The starting design was a 64-residue minibinder that lay across a largely helical face of an ArsR/SmtB family transcription factor from Brucella pituitosa. The structures here were generated by a model and the effects on binding were predicted by scoring them; nothing was measured.

Target sequence: MARSDLPSGKSLETKSFLTKQQAHSIAEFLRILSNANRLKMICALMHREMCKEELAKTVGLSQSAVFQHLIVLIAGRLLHRRKISATTYYQLCPQAVADIQTVQKLLEQARAINLFSPR

Starting binder sequence: NRRRELAERARALIRELARRTGGRFREDFDEFFDLVFGDDDDFDLSEETVLEAIAVFYRANYGQ

Predicted starting complex, target first:
């Protein structure tokens, strides 16, 4: 009945790119973007805020289908809503923009080195 | 009818996540839901979308 491997107060290693909290955030961000239509919507929103109609035209979906993806994106805290008159606009949250930049950096490093080998 | 079935499945998932978080998940998710579905028109949401939104919200606020 002996147990070993009970580290407590484990010190943090070098964290030049990601803390554990940042890694968790990026992983959830990537999971949310593992849908082609949501990825297209995020790419469109990188340029400016858009309403449902604009997103629907950009992605090639009905407004109802876009709304379903927007619910998931808002649940993940990737988007901010603004109502102007009768129209709601959606904009990437600052953290989502930062996560996109981090992913871009990781992808560039992965091409240069064997970063994907974590498995 | 679909909304009722969807609400029941979503409620069950919310109860489980609330149990894991000492009740905080339910309060936080209710606030999220009021924000998104406050004065807006109803849209039919697929069962998969609702369940995905619950899971995504949980991970975004309680993930480690």
């Amino acid at each position: 009945m002996a147990r070993s491997d009970l580290p407590s107060g484990k010190s943090l290693e070098t964290k030049s790119f990601l803390t554990k909290q940042q890694a968790h955030s990026i992983a959830e961000f990537l999971r949310i973007l593992s849908n082609a239509n949501r990825l297209k919507m995020i790419c469109a929103l990188m340029h400016r805020e858009m309403c449902k109609e604009e997103l629907a035209k950009t992605v090639g979906l009905s407004q109802s289908a876009v709304f379903q993806h927007l619910i998931v994106l808002i649940a993940g805290r990737l988007l901010h809503r603004r109502k102007i008159s009768a129209t709601t606009y959606y904009q990437l949250c600052p953290q989502a923009v930062a996560d996109i930049q981090t992913v871009q950096k990781l992808l560039e490093q992965a091409r240069a080195i064997n970063l994907f080998s974590p498995r | 009818n679909r909304r009722r079935e969807l609400a029941e499945r979503a409620r069950a998932l919310i109860r489980e996540l609330a149990r894991r978080t000492g009740g905080r998940f339910r309060e936080d998710f209710d606030e999220f839901f009021d924000l998104v579905f406050g004065d807006d028109d109803d849209f039919d949401l697929s069962e998969e979308t609702v369940l995905e939104a619950i899971a995504v919200f949980y991970r975004a606020n309680y993930g480690q």

The binder met the target with its second and third helices and the loop between them. From the second helix, Phe32, Val36 and Phe37 covered a nonpolar patch made of target Phe67, Ile71, Ile74 and Ala75. The loop ran past target Lys52, Ser64 and Phe67 and hydrogen-bonded to target Gln68. The third helix continued over target Val72 and Ala75 toward the target's charged Arg38, Glu28 and Arg31. Each variant carried replacements in the binder and was compared with the running best, initially this design.

The first variant was p.Phe43Val/p.Glu52Arg. Phe43 had rested against target Lys52, Ser64 and Phe67, while Glu52 formed a salt bridge with target Arg38 and touched target Val72. The variant was inferior by the score. Val43 made no lasting contact, Arg52 put a positive charge beside target Arg38, and the loop lost backbone hydrogen bonds to target Gln68. Charge repulsion and a loosened loop probably both contributed.

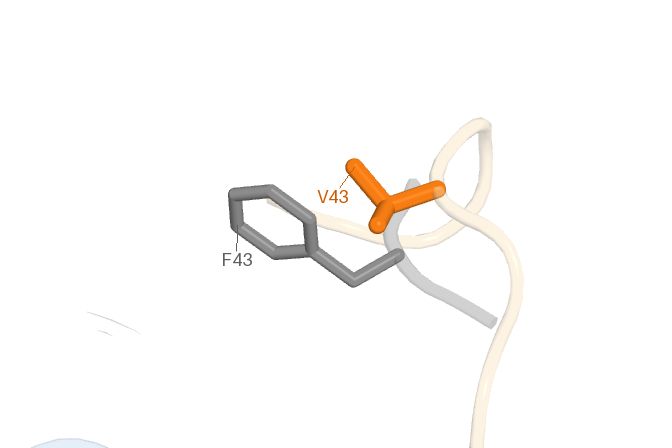
The p.Phe43Val site, with the old binder overlaid on the new pose, the old side chain gray and the new one orange; target residues, blue in the close-ups, are too distant to appear here. Here and below, any dashes link polar atoms that lie close in one sampled model; some don't hold up in repeat predictions, and the text doesn't count them.

Still on the starting design, p.Glu52Arg/p.Arg59Ala combined that charge reversal with removal of an arginine that lay against target Glu28 and near target Arg31. Computed binding went down sharply. The model could not place the binder reliably, so there were no contacts to read, although a shortened residue 59 may have compounded the repulsion at target Arg38.

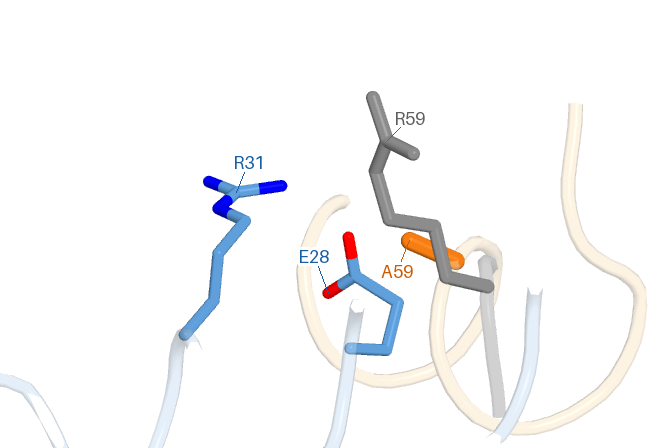
The p.Arg59Ala replacement beside target Glu28 and Arg31.

In p.Asp44Tyr/p.Val56Pro, Asp44 had bonded to target Gln68 through the backbone, and Val56 had nestled against target Ile32 and Ala75. Predicted affinity decreased greatly, and no dependable pose emerged. Proline lacks the amide hydrogen that a helix needs, which made distortion of the third helix a plausible cause, though the tyrosine was not tested separately.

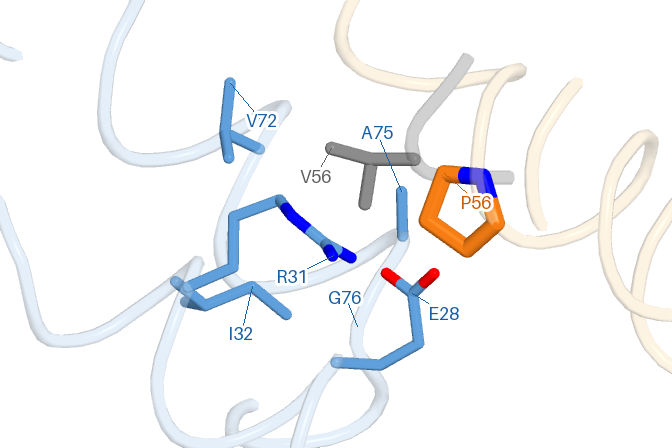
The p.Val56Pro replacement among target Ile32, Val72, Ala75 and Gly76.

The variant p.Ala7Ser/p.Phe43Glu altered an alanine with no steady target contact and the phenylalanine beside target Lys52, Ser64 and Phe67. It was computed to be favorable and became the running best. Ser7 stayed off the interface, while Glu43 formed a salt bridge with target Lys52 and still leaned on target Phe67. Glutamate seemed to suit this mixed site, offering a nonpolar stem and a charged tip, but its effect was not isolated from the serine's.

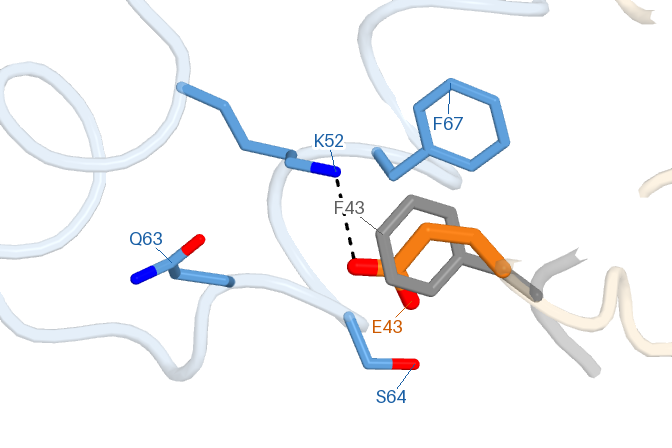
The p.Phe43Glu replacement with target Lys52, Gln63, Ser64 and Phe67.

Next came p.Asp44Ser/p.Leu45Thr. Asp44 held its backbone bond to target Gln68, and Leu45 now lay against target Phe67, Gln68 and Ile71. This pair was expected to reduce affinity. Both new residues only grazed the target, and the bond at position 44 disappeared. Threonine was probably too short and polar to fill the leucine's place.

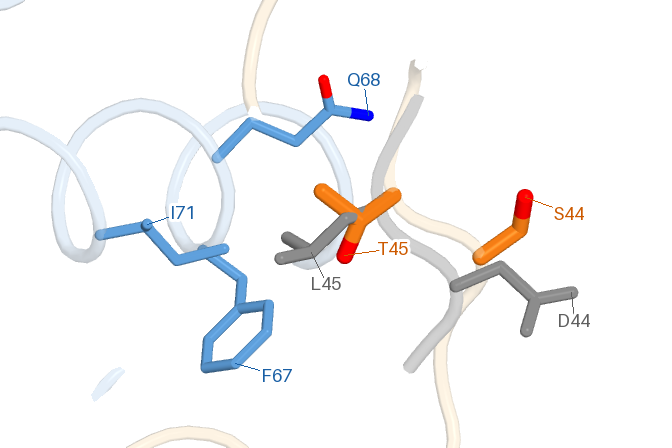
The p.Asp44Ser/p.Leu45Thr replacements near target Phe67, Gln68 and Ile71.

With p.Thr49Glu/p.Ala60Glu, acids replaced a threonine hydrogen-bonded to target Gln68 and an alanine tucked against target Gly76 and Arg77. The result was far inferior by the score. The binder shifted, so that Glu60 paired with target Arg31 but also approached the like-charged target Glu28. Glu49 scarcely reached the target, and Glu43 lost its contacts. The new salt bridge apparently could not make up for dislodging the loop.

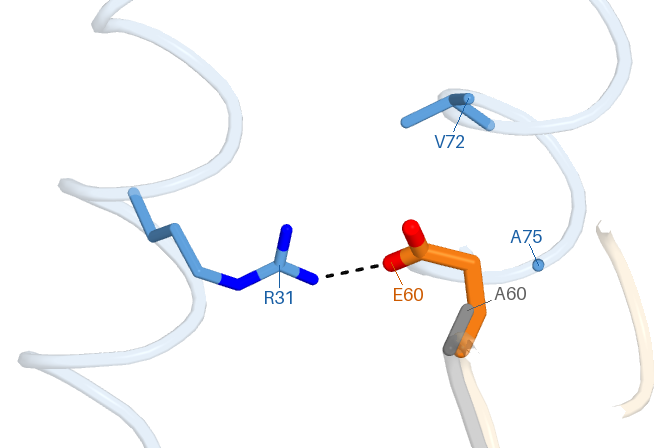
The p.Ala60Glu replacement with target Arg31, Val72 and Ala75, the old binder overlaid on the new pose.

The variant p.Glu43Arg/p.Leu45Phe changed the partner of target Lys52 and the leucine against target Phe67, Gln68 and Ile71. Computed binding went down a long way. Arg43 found no stable partner, and Phe45 merely brushed target Gln68 and Ile71. The target lysine may have repelled the arginine, and the rigid ring seemed to fit less well than leucine.

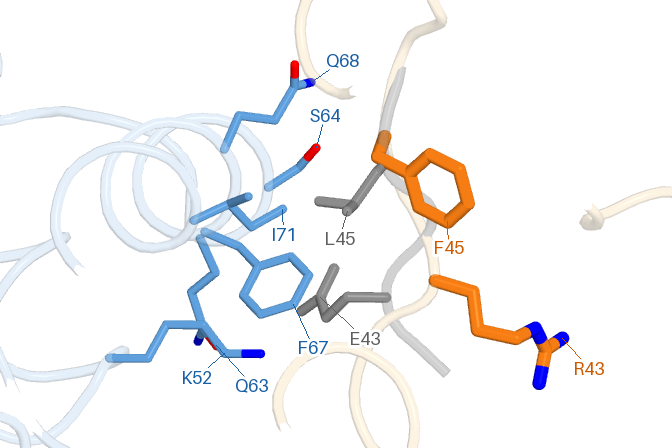
The p.Glu43Arg/p.Leu45Phe replacements with target Lys52, Phe67, Gln68 and Ile71.

At the same two positions, with the same contacts at stake, p.Glu43Arg/p.Leu45Tyr was computed to be strongly unfavorable. Arg43 again stood clear of the target, and Tyr45 made only glancing contact with target Phe67 and Ile71. Adding a hydroxyl rescued nothing, and because both variants carried Arg43, the cost of the rings themselves remained uncertain.

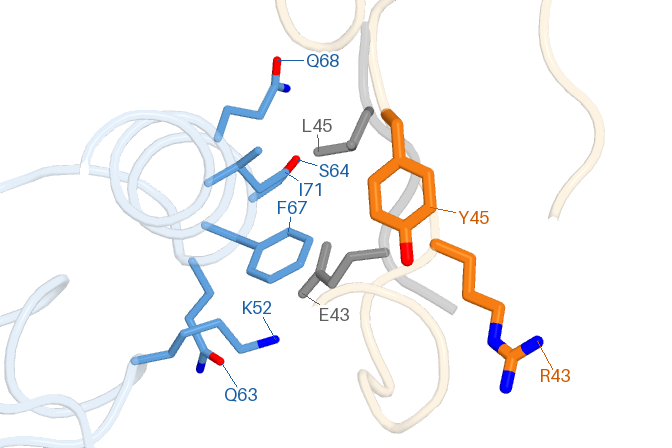
The p.Glu43Arg/p.Leu45Tyr replacements with target Lys52, Phe67, Gln68 and Ile71.

In p.Leu45Asp/p.Arg59Tyr, the same leucine was exchanged along with Arg59, which in the running best formed a salt bridge with target Glu28. Predicted affinity decreased steeply, and the binder's placement became uncertain. A carboxylate against target Phe67 and Ile71 would be costly to strip of water, and tyrosine could not keep the ion pair; either might have mattered.

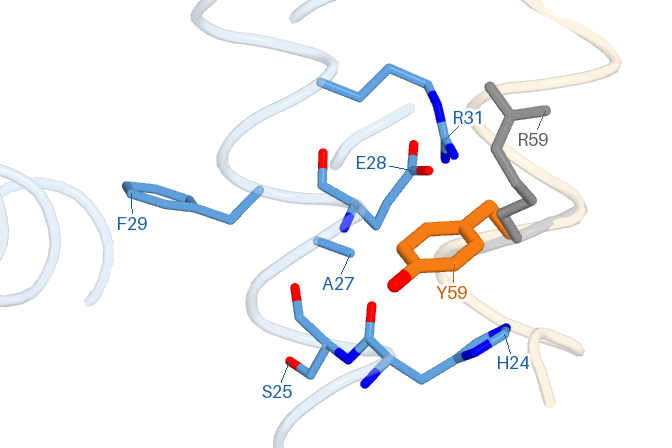
The p.Arg59Tyr replacement near target His24, Glu28 and Arg31, with the variant overlaid on the earlier design's pose.

The variant p.Leu35Tyr/p.Asp44Glu involved residues that had engaged the target through backbone hydrogen bonds, Leu35 with target Arg81 and Asp44 with target Gln68. It was superior by the score and took over as the running best. Both bonds survived, and Tyr35 also lay against target Ile74 and Arg81 and hydrogen-bonded to that arginine's backbone. A ring with a polar tip seemed well matched to this border between helix and strand, although a contribution from Glu44 could not be excluded.

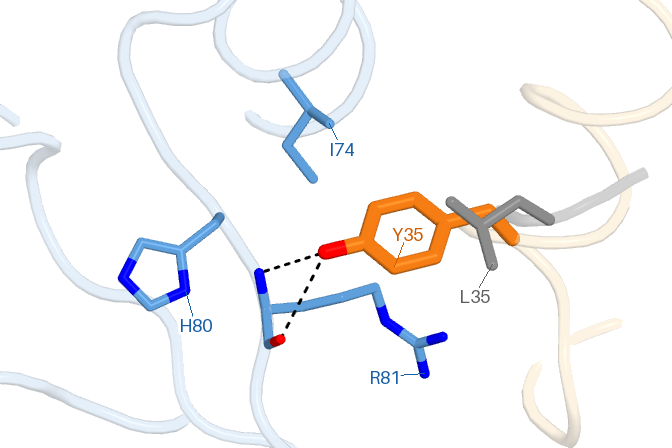
The p.Leu35Tyr replacement with target Ile74, His80 and Arg81.

Then p.Phe32Ala/p.Phe37Tyr altered the second helix, where Phe32 covered target Ile71, Ile74 and Ala75 and Phe37 met target Phe67. Computed binding went down. Ala32 no longer held any contact, and Tyr37 sat against target Ile71 instead of Phe67. Thinner coverage of the nonpolar patch was a possible reason, but the loss could not be pinned on either position.

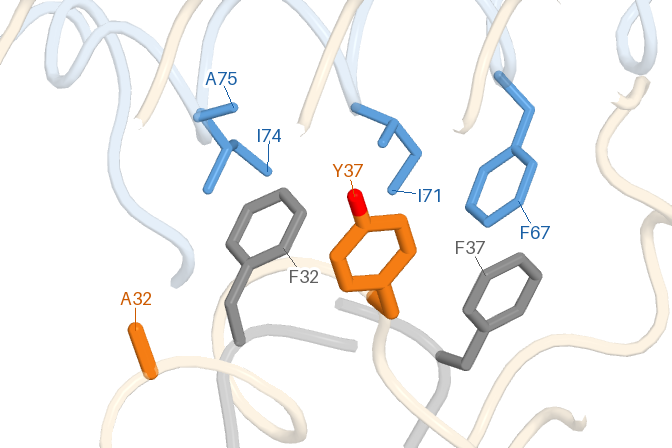
The p.Phe32Ala/p.Phe37Tyr replacements with target Phe67, Ile71, Ile74 and Ala75.

For p.Arg59Lys/p.Gln64Leu, the old residues were the arginine paired with target Glu28 and the binder's terminal glutamine, which just skimmed target His24. Predicted affinity was essentially unchanged, and the running best stood. Lys59 stayed against target Glu28 and near target Arg31 without the salt bridge, while Leu64 made no steady contact. That ion pair therefore seemed to be worth little, perhaps because another positive charge lay so close.

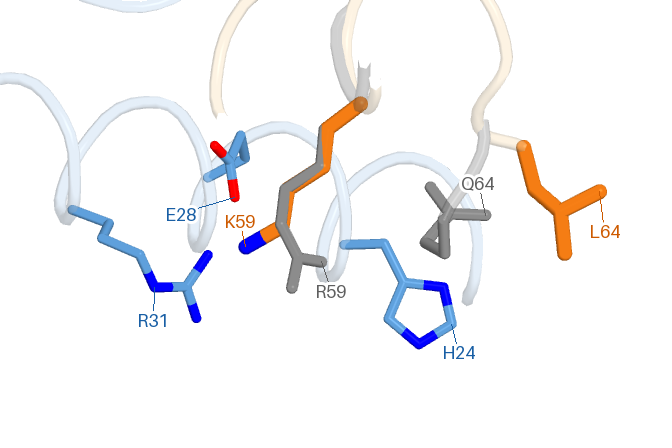
The p.Arg59Lys/p.Gln64Leu replacements with target His24, Glu28 and Arg31.

The variant p.Val36Tyr/p.Phe57His replaced a valine seated on target Ile71 and Ile74 and a phenylalanine against target Ala75. It was expected to reduce affinity greatly. Tyr36 kept the valine's partners and added target Phe67, whereas His57 hardly touched the target alanine. The contacts did not explain so large a drop; crowding by tyrosine or a polar histidine in a nonpolar spot might have been responsible.

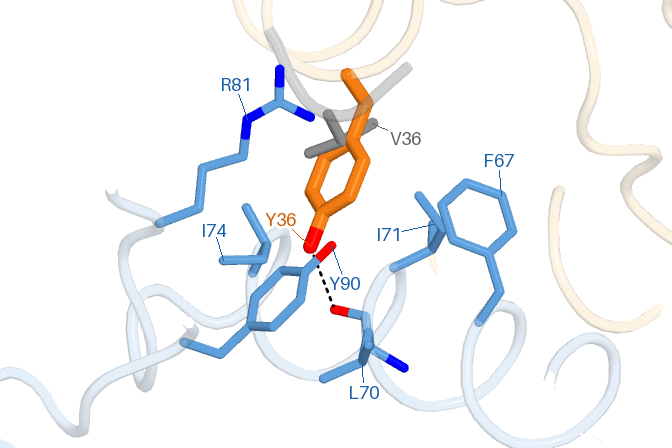
The p.Val36Tyr replacement among target Phe67, Ile71, Ile74 and Arg81.

In p.Phe37Val/p.Asp39Glu, Phe37 had contacted target Phe67, and Asp39 had formed a salt bridge with target Lys83. The score came out about level, so neither replacement was kept. Val37 touched the patch only lightly, while the longer Glu39 paired with both target Arg81 and Lys83. Better charge pairing may have offset poorer packing, or both effects may have been small.

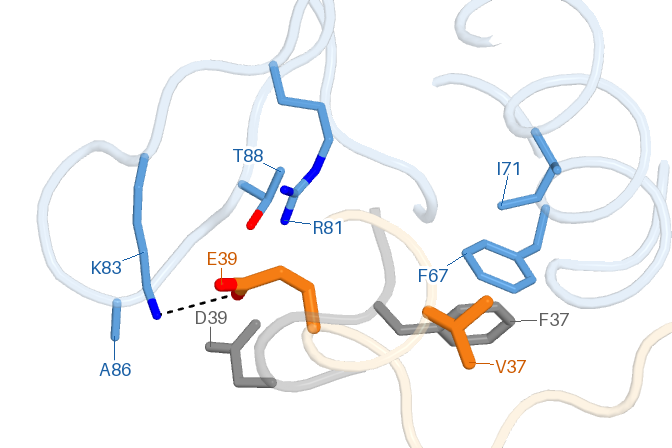
The p.Phe37Val/p.Asp39Glu replacements with target Phe67, Ile71, Arg81 and Lys83.

With p.Glu43Ile/p.Gln64Thr, the changes fell on the glutamate that contacted target Lys52, Ser64 and Phe67 and on the glutamine near target His24. Computed binding held steady, leaving the running best in place. Ile43 gave up the salt bridge but stayed against target Phe67, and Thr64 remained marginal. The charge at position 43 thus looked dispensable as long as the side chain still reached that target ring, which valine and arginine had not.

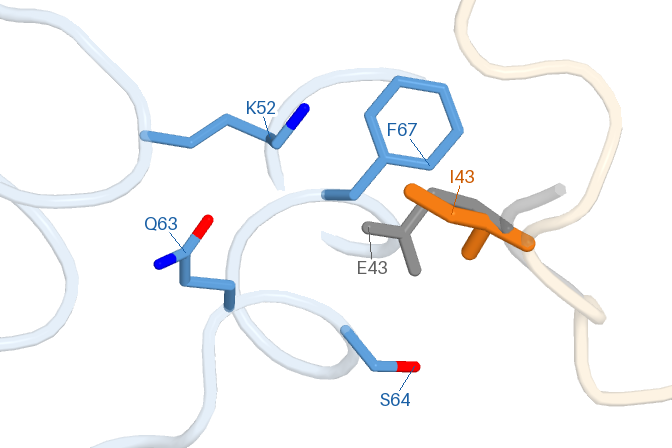
The p.Glu43Ile replacement with target Lys52, Gln63, Ser64 and Phe67.

The variant p.Phe32Asn/p.Val36Ile changed the phenylalanine over target Ile71, Ile74 and Ala75 and the valine on target Ile71 and Ile74. Predicted affinity increased, making it the running best. Asn32 only brushed target Arg77, but Ile36 settled against target Ala75 and made a backbone hydrogen bond to target Arg81. Elsewhere in the binder, Tyr35 bonded to the backbone of target Leu79, Phe37 moved from target Phe67 to Ile71, Arg2 reached target Phe67, and Asp39 lost its salt bridge. The second helix appeared to have reseated, with isoleucine perhaps taking over part of the phenylalanine's role, though neither replacement was tried alone.

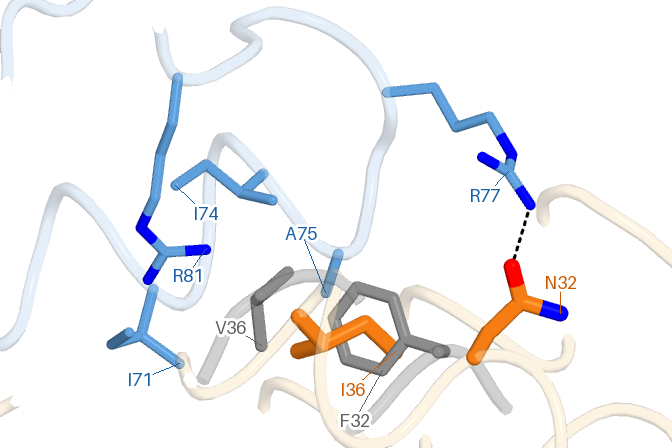
The p.Phe32Asn/p.Val36Ile replacements with target Ile71, Ile74, Ala75, Arg77 and Arg81, the old binder overlaid on the new pose.

On this background, p.Glu52Arg/p.Asn61Ile replaced the partner of target Arg38 and an asparagine lightly touching target Arg77. It was computed to be highly unfavorable, and no convincing pose was found. Every variant carrying Arg52 had now fared poorly, consistent with repulsion from target Arg38, although each included another replacement.

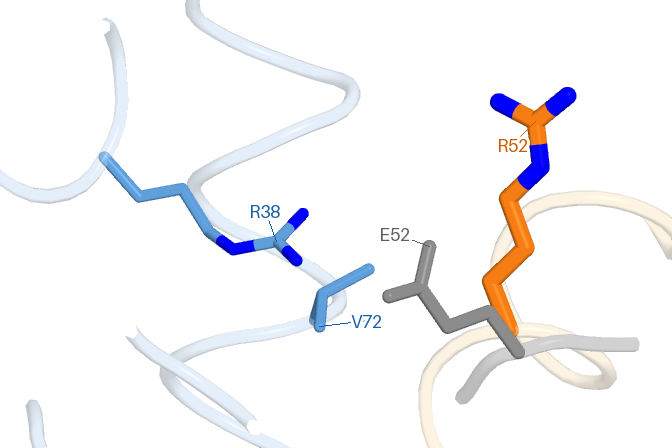
The p.Glu52Arg replacement near target Arg38 and Val72, with the variant overlaid on the earlier design's pose.

In p.Ala53Lys/p.Ala60Gly, Ala53 had grazed target Ile71 and Ala75, and Ala60 had grazed target Ala75 and Gly76. Computed binding went down heavily, and the model settled on no trustworthy placement. Such light contacts did not account for this by themselves. Lysine may have been too long and charged for the nonpolar gap, and glycine may have loosened the helix end.

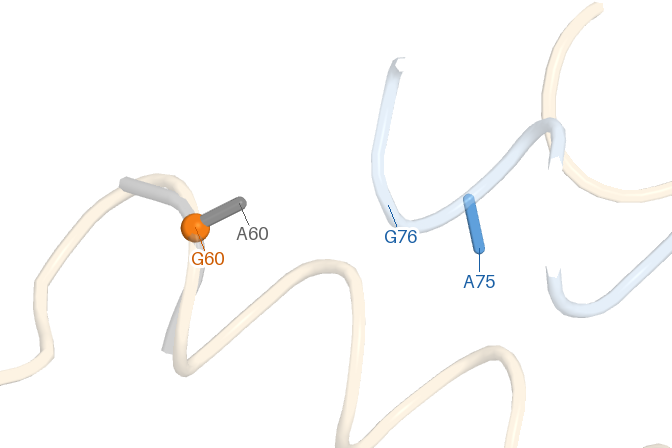
The p.Ala60Gly replacement near target Ala75 and Gly76, with the variant overlaid on the earlier design's pose.

The overall best design therefore carried p.Ala7Ser/p.Leu35Tyr/p.Phe32Asn/p.Val36Ile/p.Phe43Glu/p.Asp44Glu. It was far superior to the starting design by the score, and its interface was predicted with confidence.

Final binder sequence: NRRRELSERARALIRELARRTGGRFREDFDENFDYIFGDDDDEELSEETVLEAIAVFYRANYGQ

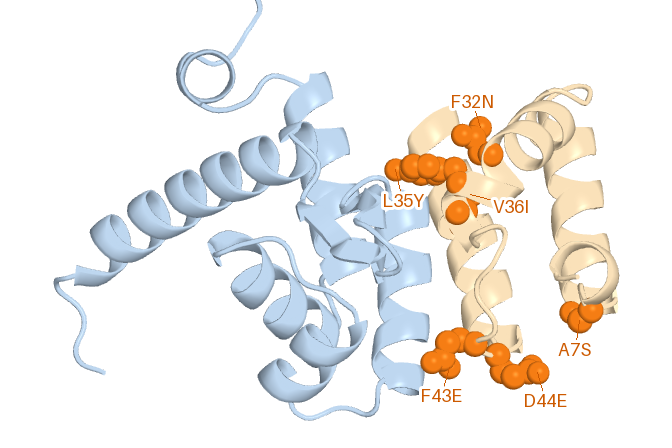
The final complex, with the target pale blue, the binder pale orange and the side chains that differ from the start shown as orange spheres.

Because the replacements came in pairs, the preferences at single positions were inferences. The predictions favored covering target Phe67, Ile71, Ile74 and Ala75 with well-fitted nonpolar side chains, namely binder Ile36, Phe37, Leu45 and Val56, and with Tyr35 adding hydrogen bonds to the neighboring target strand. They favored a loop that held target Gln68 through the backbone at binder positions 44 and 46, helped by Thr49. Binder position 52 was best left as glutamate, facing target Arg38. Position 43 accepted glutamate or isoleucine against target Phe67, position 59 accepted arginine or lysine beside target Glu28, and position 64 seemed indifferent.

The predictions argued against arginine opposite target Arg38 or Lys52, polar or aromatic substitutes for binder Leu45, and proline within the third helix. They also disfavored tyrosine at binder position 36, histidine at 57, glutamate at 49, and departures from the alanines at 53 and 60. On this surface, added bulk or a new salt bridge appeared to be of little use unless the loop stayed seated and the nonpolar patch stayed snugly covered.